# Fitting a nanobody to a bacterial ABM domain-containing protein

The surface this nanobody covers is mostly helical. Two stretches of the target, a bacterial ABM domain-containing protein, form a patch of hydrophobic side chains mixed with polar and charged ones, and a loop adds a lysine.

Target sequence: MIIILARINVRPEKRRELRLTFQAIVEQLRKERGCLRANFYQAAENENEFLVVEEWATHKDTNDHLASDLITVLIGAGSLMVRPPEIMIHTVNNSKKFGSDYQ

Starting nanobody: QVQLQESGGGLVQAGGSLRLSCAASGTLSSNQPMGWYRQAPGKEREFVAAILPGGLLIYADSVKGRFTISRDNAKNTVYLQMNSLKPEDTAVYYCAVLPGFDISVDDVKYWGQGTQVTVSS

The predicted pose of the binder on its target:
Amino acid sequence: MIIILARINVRPEKRRELRLTFQAIVEQLRKERGCLRANFYQAAENENEFLVVEEWATHKDTNDHLASDLITVLIGAGSLMVRPPEIMIHTVNNSKKFGSDYQ
Amino acid sequence: QVQLQESGGGLVQAGGSLRLSCAASGTLSSNQPMGWYRQAPGKEREFVAAILPGGLLIYADSVKGRFTISRDNAKNTVYLQMNSLKPEDTAVYYCAVLPGFDISVDDVKYWGQGTQVTVSS
Repeated sequence: MIIILARINVRPEKRRELRLTFQAIVEQLRKERGCLRANFYQAAENENEFLVVEEWATHKDTNDHLASDLITVLIGAGSLMVRPPEIMIHTVNNSKKFGSDYQ
Repeated sequence: QVQLQESGGGLVQAGGSLRLSCAASGTLSSNQPMGWYRQAPGKEREFVAAILPGGLLIYADSVKGRFTISRDNAKNTVYLQMNSLKPEDTAVYYCAVLPGFDISVDDVKYWGQGTQVTVSS
């Protein structure tokens, strides 16, 4: 399983455009093969700070996503941001749901 | 230079549907961001829907789920399918060429002439 975290800092005057754009992006991501989860969050501490969380089933599906037109959109959406998004890609070797072993 | 011509407006009863068309003169890239805006009497022009770079479709909250933007590159035409119309949708609707991800009215590159949509109760 692969987790992608994109940290975004929006220009305050472009917050509406960014919100609409990334809502559309995550809706499209959820339809892609191997996308297990895609969500767009606003930080409670800073209304101009956002996090995109993506969960992908396989490295192949993740690589297909990163090679897609969506990366071009992410770069182009940088015009709405204070700086380029900070993107971290995590390979998850093991996952366990909290409390699943309590019984 | 691009000129935009809207059509398909008219009078319709609440709950009805209309399809607006925007024919572009001149050459537009198949990836040119395009949008629909509207202006009700006494109000400022407001965003309705857009096709952004990468083919992303965005909608104002007030129309999401009821309106659908689309394009036919072979016909150089952008459409707005409006379903479940309400009296508050009454406005002049404008087609627009957008510079990118910016949808502010002040950032629009080219405006169409507008087409009137009137929704009666």

All structures and outcomes here come from computational prediction, with nothing measured in the lab. Residues are numbered sequentially along each chain, without an antibody numbering scheme.

At the start, the binder's framework residue F47 and CDR2 residues L56 and I58 cover target L20, T21, A24 and I25. In CDR3, F101 reaches both helical stretches, while D102 and D107 form salt bridges with target K14. Mutations are always in the binder, and each design is built on and compared with the best so far, called the reference.

## L52I+P53V+I58V+S104N

Problem: Is L52I+P53V+I58V+S104N predicted to strengthen or weaken binding?

Solution: It is predicted to weaken it greatly. In the reference, binder I58 rests against target L20, while the other three residues only graze the target. The variant has no reliable bound pose, and no single mutation can be blamed.

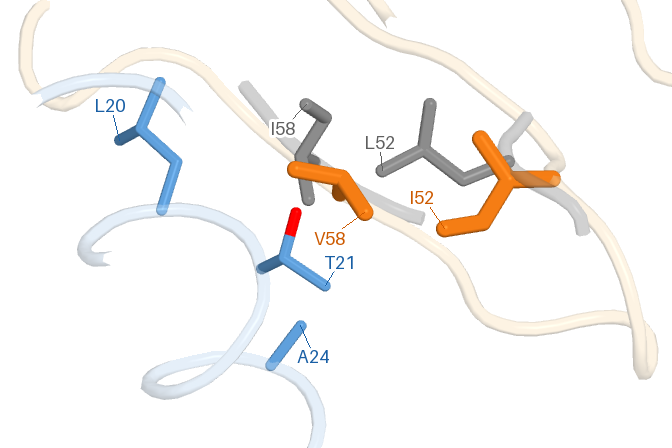
I58V and L52I near target L20, T21 and A24, with old side chains gray, new ones orange and target residues blue. Dashes in these pictures mark polar contacts in a single prediction; the text follows the consensus of the predictions, so the two can differ.

## I103R

Problem: With I103R, would you expect a stronger or weaker binder?

Solution: Neither; predicted binding is comparable, so the reference stays. Arginine keeps isoleucine's packing against target E17 and adds hydrogen bonds to target E17 and T21. However, binder D107 now sits near that same glutamate, and repulsion may offset the gain.

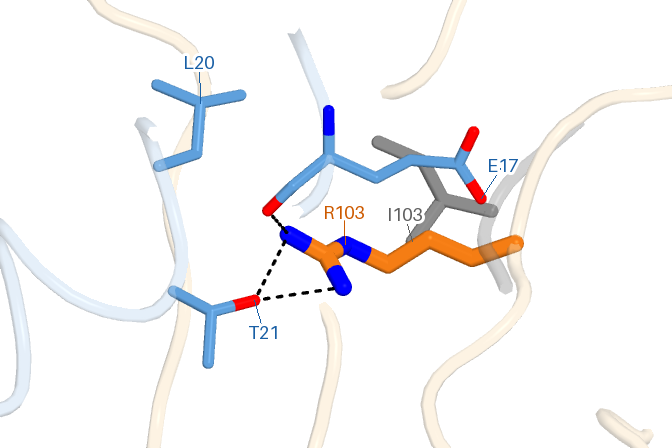
I103R beside target E17, L20 and T21.

## P53L+G54I+F101Y+S104N

Problem: Does P53L+G54I+F101Y+S104N strengthen predicted binding?

Solution: No, predicted binding gets much weaker, with no convincing complex. Two small CDR2 residues that brush target V73 become bulkier, and the ring at binder position 101 gains a hydroxyl. Crowding is a plausible cause.

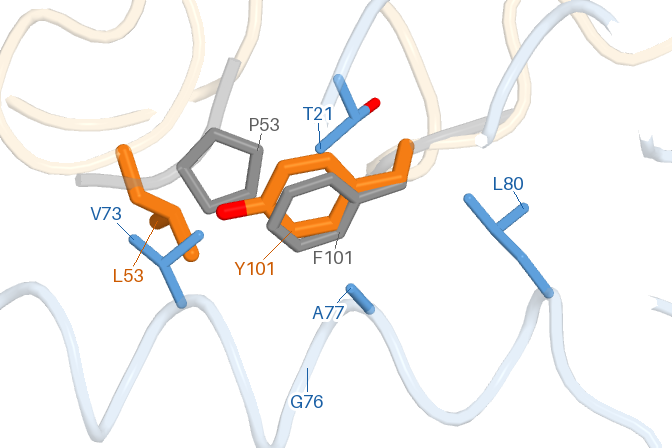
F101Y and P53L, overlaid on the reference pose, near target T21, V73, G76, A77 and L80.

## P53A

Problem: Could P53A boost predicted affinity?

Solution: No, it is expected to reduce it sharply. Binder P53 only skims target V73, yet replacing it is enough to leave the pose uncertain. Proline restricts the backbone, so its value may lie in shaping CDR2.

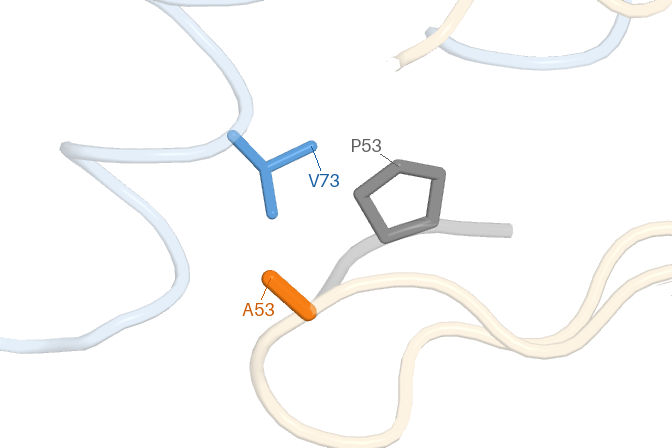
P53A beside target V73.

## L52R+Y59G+F101V+I103W

Problem: Does L52R+Y59G+F101V+I103W tend to improve or spoil modelled binding?

Solution: It tends to spoil it badly in the model. Binder F101 and I103 originally pack against the target helices, while L52 and Y59 make glancing contact. With no dependable pose for the variant, the cause stays unresolved.

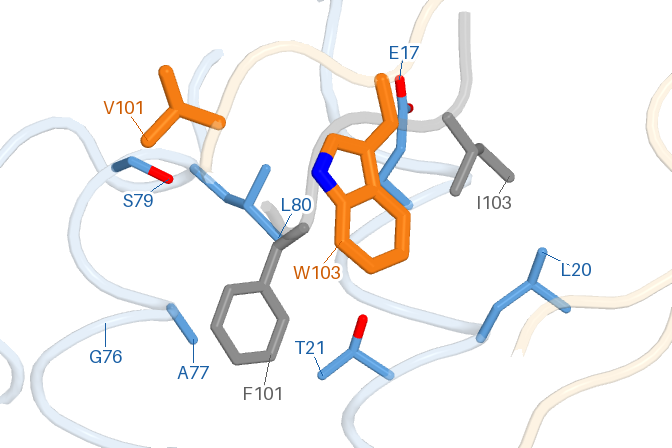
F101V and I103W, overlaid on the reference pose, near target E17, L20, T21 and L80.

## L56Y

Problem: Is L56Y predicted to strengthen or weaken binding?

Solution: It is predicted to weaken it greatly. Binder L56 nestles against target T21, A24 and I25, whereas tyrosine yields no trustworthy docking. Its larger, hydroxyl-tipped ring may fit poorly in a space that suits leucine.

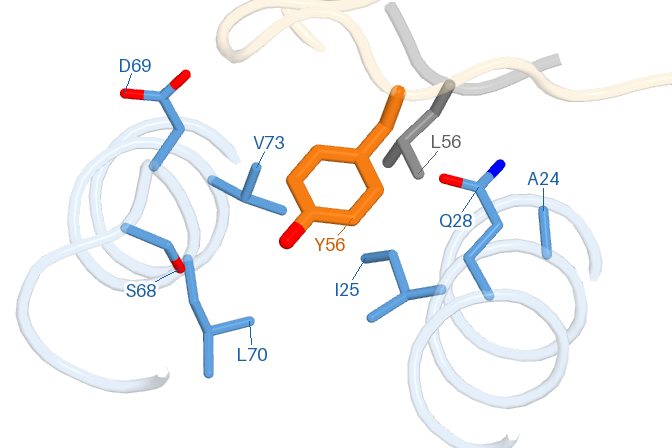
L56Y among target A24, I25, Q28, L70 and V73.

## L56T

Problem: With L56T, would you expect a stronger or weaker binder?

Solution: Much weaker, the prediction says, again without a settled pose. Threonine is shorter and more polar, and probably cannot reproduce leucine's packing on target A24 and I25. Together with tyrosine, it suggests that both size and hydrophobicity matter here.

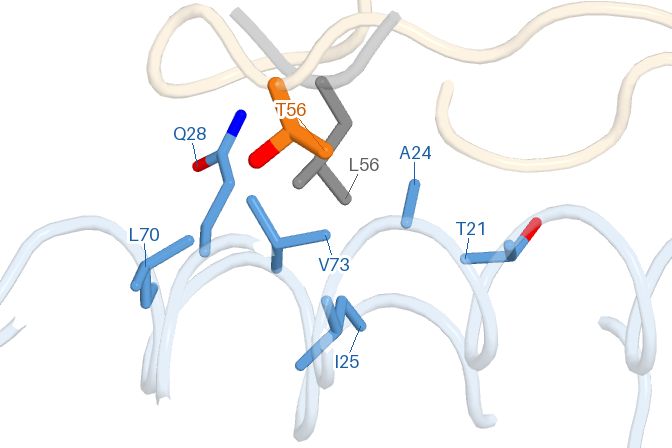
L56T among target T21, A24, I25, L70 and V73.

## F101N

Problem: Does F101N strengthen predicted binding?

Solution: Yes, predicted binding becomes far stronger, and this design is the new reference. Phenylalanine lies across target T21, V73, G76, A77 and L80. Asparagine keeps the V73 contact and hydrogen bonds to the backbone of target T72.

CDR2 gains packing too: binder P53 against target V73, L56 against target L70, and I58 against target T21. Removing the bulky ring may let the nanobody settle closer, so even a residue with extensive contacts can be worth replacing.

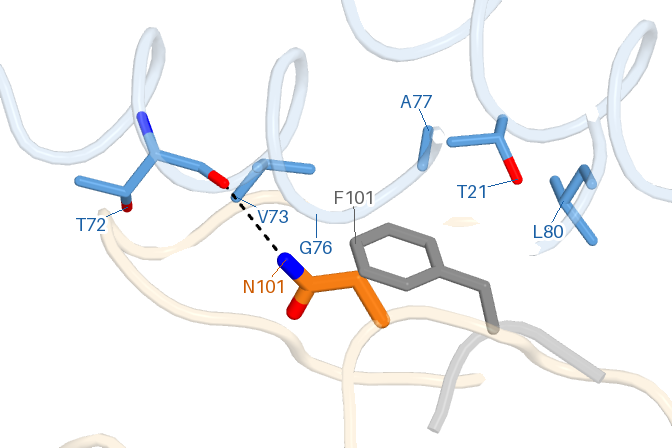
F101N near target T21, T72, V73, G76, A77 and L80.

## K109L

Problem: Could K109L boost predicted affinity?

Solution: No, it is expected to reduce it. Neither lysine nor leucine at this CDR3 position holds a lasting target contact, and binder N101 actually gains packing on target G76. The contacts do not explain the loss.

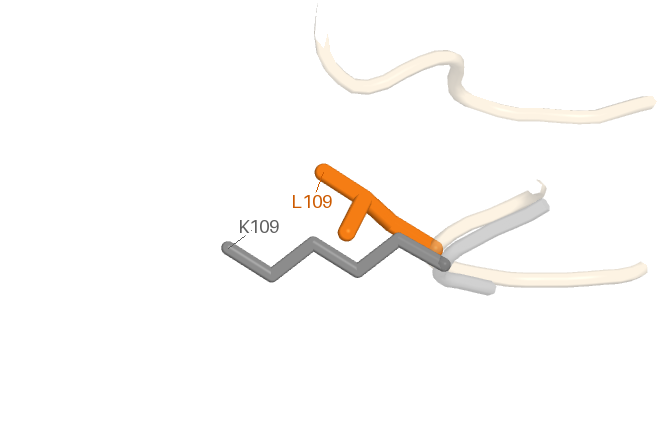
K109L, with no target residue close enough to draw.

## P53D

Problem: Does P53D tend to improve or spoil modelled binding?

Solution: It tends to spoil it severely, leaving no credible modelled pose. The reference proline now presses on target V73, a poor partner for charged aspartate. Since alanine also fares badly, losing proline's shape may matter as much as adding charge.

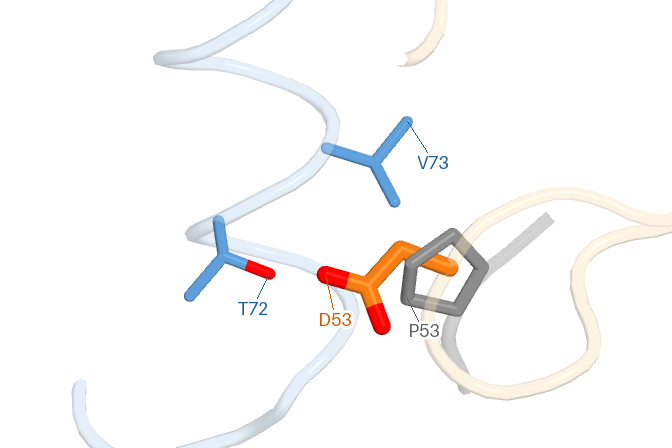
P53D, overlaid on the reference pose, beside target T72 and V73.

## L52R+P53M+L56D+L57I

Problem: Is L52R+P53M+L56D+L57I predicted to strengthen or weaken binding?

Solution: It is predicted to weaken it greatly, and the binder's placement becomes uncertain. In the reference, binder L56 sits among target A24, I25, L70 and V73. Burying aspartate there should be costly, though losing the proline could also account for the result.

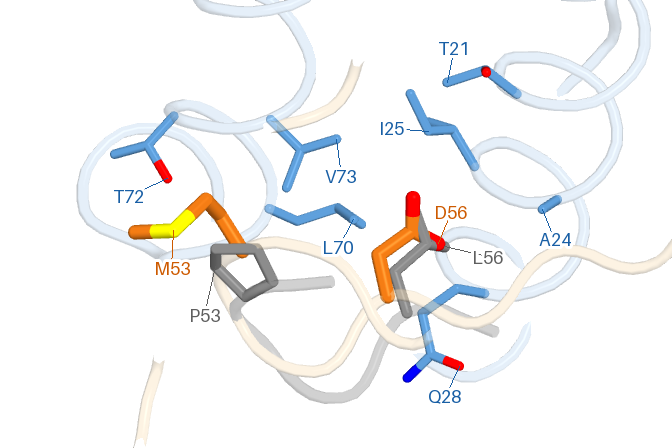
L56D and P53M, overlaid on the reference pose, near target A24, I25, L70 and V73.

## G54P+L57P+D102S+D107F

Problem: With G54P+L57P+D102S+D107F, would you expect a stronger or weaker binder?

Solution: Much weaker, by prediction. Both replaced aspartates lose their salt bridges to target K14, and binder P53 and N101 stop packing on target V73. Those losses apparently outweigh the gains, which include P54 against target D69 and L70, F107 against target S79, and a salt bridge from binder D106 to target K14.

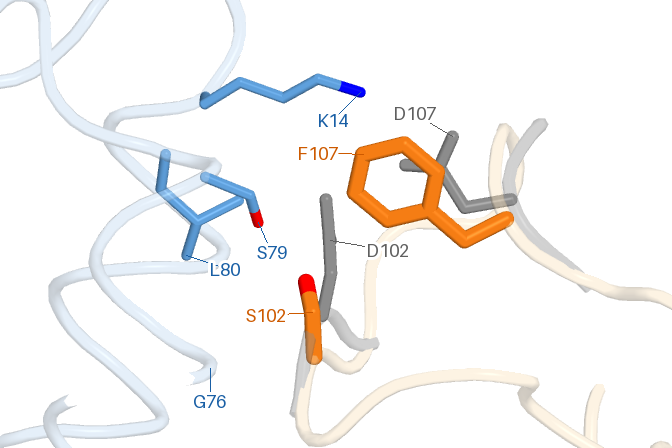
D102S and D107F near target K14, G76, S79 and L80.

## L57A+Y59W+N101D+D102T

Problem: Does L57A+Y59W+N101D+D102T strengthen predicted binding?

Solution: No, predicted binding gets far weaker, with no well-defined complex. In the reference, binder N101 bonds to the backbone of target T72, and D102 pairs with target K14. Aspartate lacks asparagine's side-chain hydrogen bond donor and threonine has no charge, so both interactions may suffer. The CDR2 mutations could also contribute.

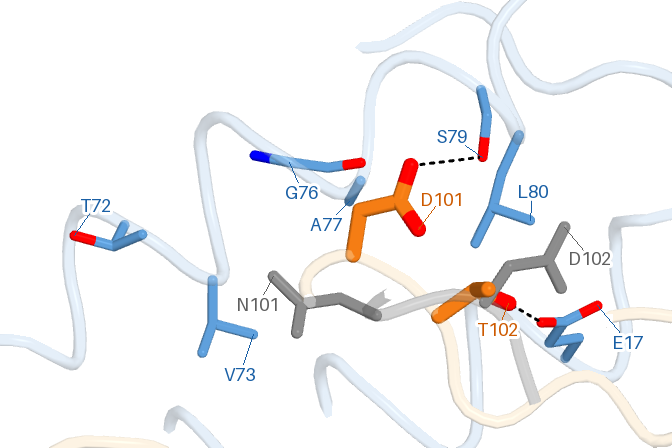
N101D and D102T near target T72, V73, S79 and L80.

## L52R+P53M+I58T+S104K

Problem: Could L52R+P53M+I58T+S104K boost predicted affinity?

Solution: No, a steep drop is expected, and no reliable pose emerges. In the reference, binder I58 covers target L20, T21 and A24, while S104 hydrogen bonds to target K14. Poorer packing, repulsion between lysines and the missing proline are all possible causes.

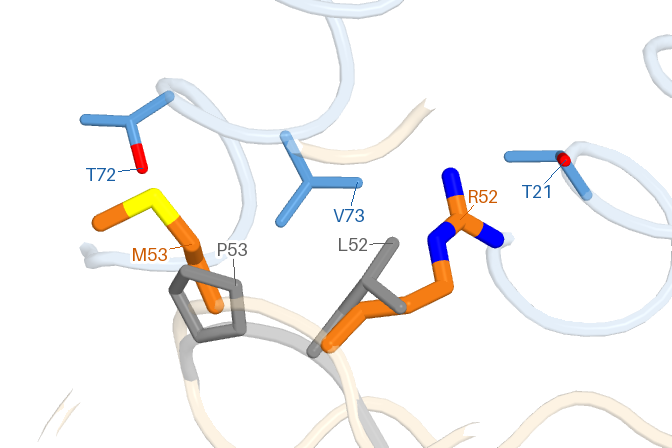
P53M and L52R, overlaid on the reference pose, near target T21, T72 and V73.

## P53N+I58N+Y59F+S104Y

Problem: Does P53N+I58N+Y59F+S104Y tend to improve or spoil modelled binding?

Solution: It tends to spoil it badly, and the model cannot place the binder with confidence. Polar asparagines replace residues that pack on target V73 and L20, and a large ring replaces the serine beside target K14. Any of these could be responsible.

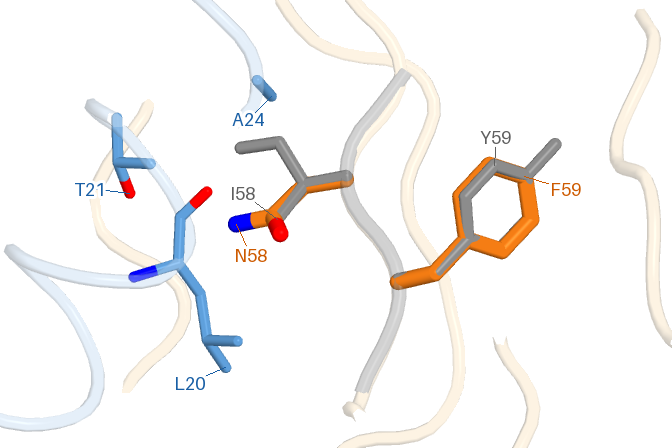
I58N and Y59F, overlaid on the reference pose, near target L20, T21 and A24.

## L52V+P53I+L57T+I103L

Problem: Is L52V+P53I+L57T+I103L predicted to strengthen or weaken binding?

Solution: It is predicted to weaken it greatly. Binder position 53 shifts from target V73 to T72, and L103 only grazes the helix where isoleucine packs on target E17 and L20. Binder L56 loses target L70, while S104 trades its hydrogen bond to target K14 for a backbone one to target E17. Together, the mutations seem to unseat both loops.

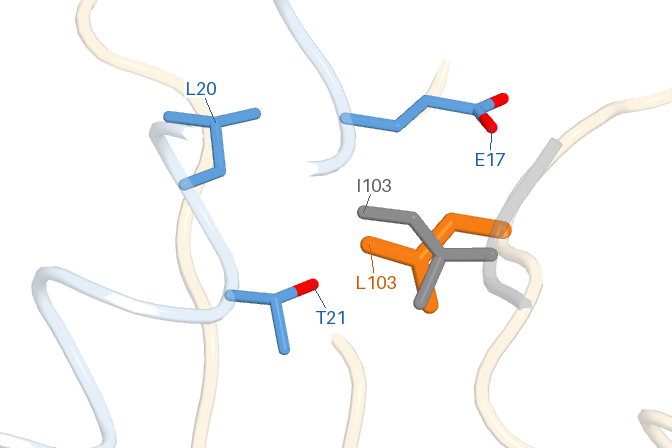
I103L beside target E17, L20 and T21.

## L28I+Q32R+P99R+D107G

Problem: With L28I+Q32R+P99R+D107G, would you expect a stronger or weaker binder?

Solution: Stronger, the prediction says, and all four mutations join the reference. None of the new residues, at 28 and 32 in CDR1 or 99 and 107 in CDR3, touches the target consistently. Binder D107's salt bridge to target K14 disappears, but binder D106 forms one. Target D69 also gains packing from binder P53 and a backbone hydrogen bond from binder G54. The benefit looks indirect, perhaps through loop shape, and cannot be assigned to one mutation.

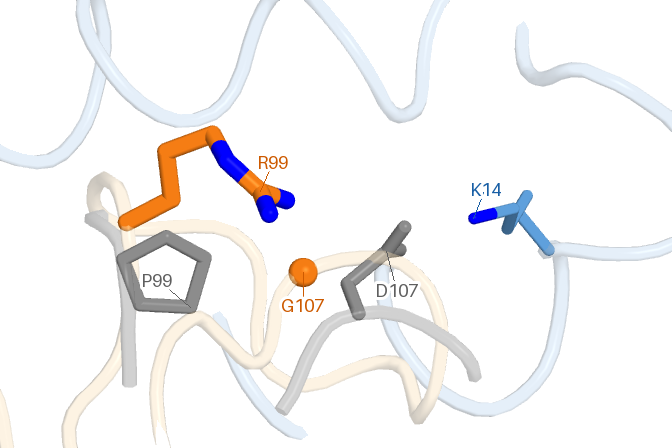
D107G and P99R, shown with target K14.

## The resulting nanobody

The best design is L28I+Q32R+P99R+F101N+D107G. It is predicted to bind far better than the start, with moderate confidence in the modelled interface.

Its sequence: QVQLQESGGGLVQAGGSLRLSCAASGTISSNRPMGWYRQAPGKEREFVAAILPGGLLIYADSVKGRFTISRDNAKNTVYLQMNSLKPEDTAVYYCAVLRGNDISVDGVKYWGQGTQVTVSS

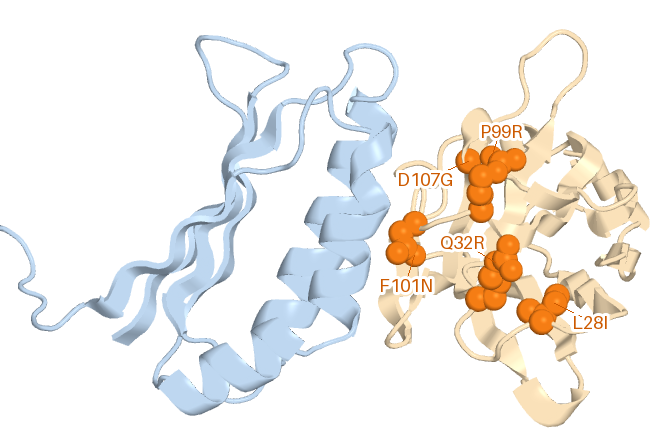
The whole complex, with the target pale blue, the binder pale orange and the mutated side chains as orange spheres.

## What this target wants

The predictions favor aliphatic packing from CDR2: leucine at 56 against target A24, I25, Q28, L70 and V73, and proline at 53 against target D69 and V73. Binder F47, I58 and I103 cover target L20, though their individual importance is less clear. At binder position 101, beside target V73 and G76, small polar asparagine is strongly preferred to phenylalanine.

Around this core, the favored design has complementary polar groups. Binder S104 and D106 engage target K14, D102 hydrogen bonds to target S79, and framework D61 and K64 pair with target R19 and E27, respectively.

The predictions argue against replacing binder P53, since every design that does so fares far worse. They also disfavor a bulky aromatic or short polar side chain at 56, and leucine in place of binder K109.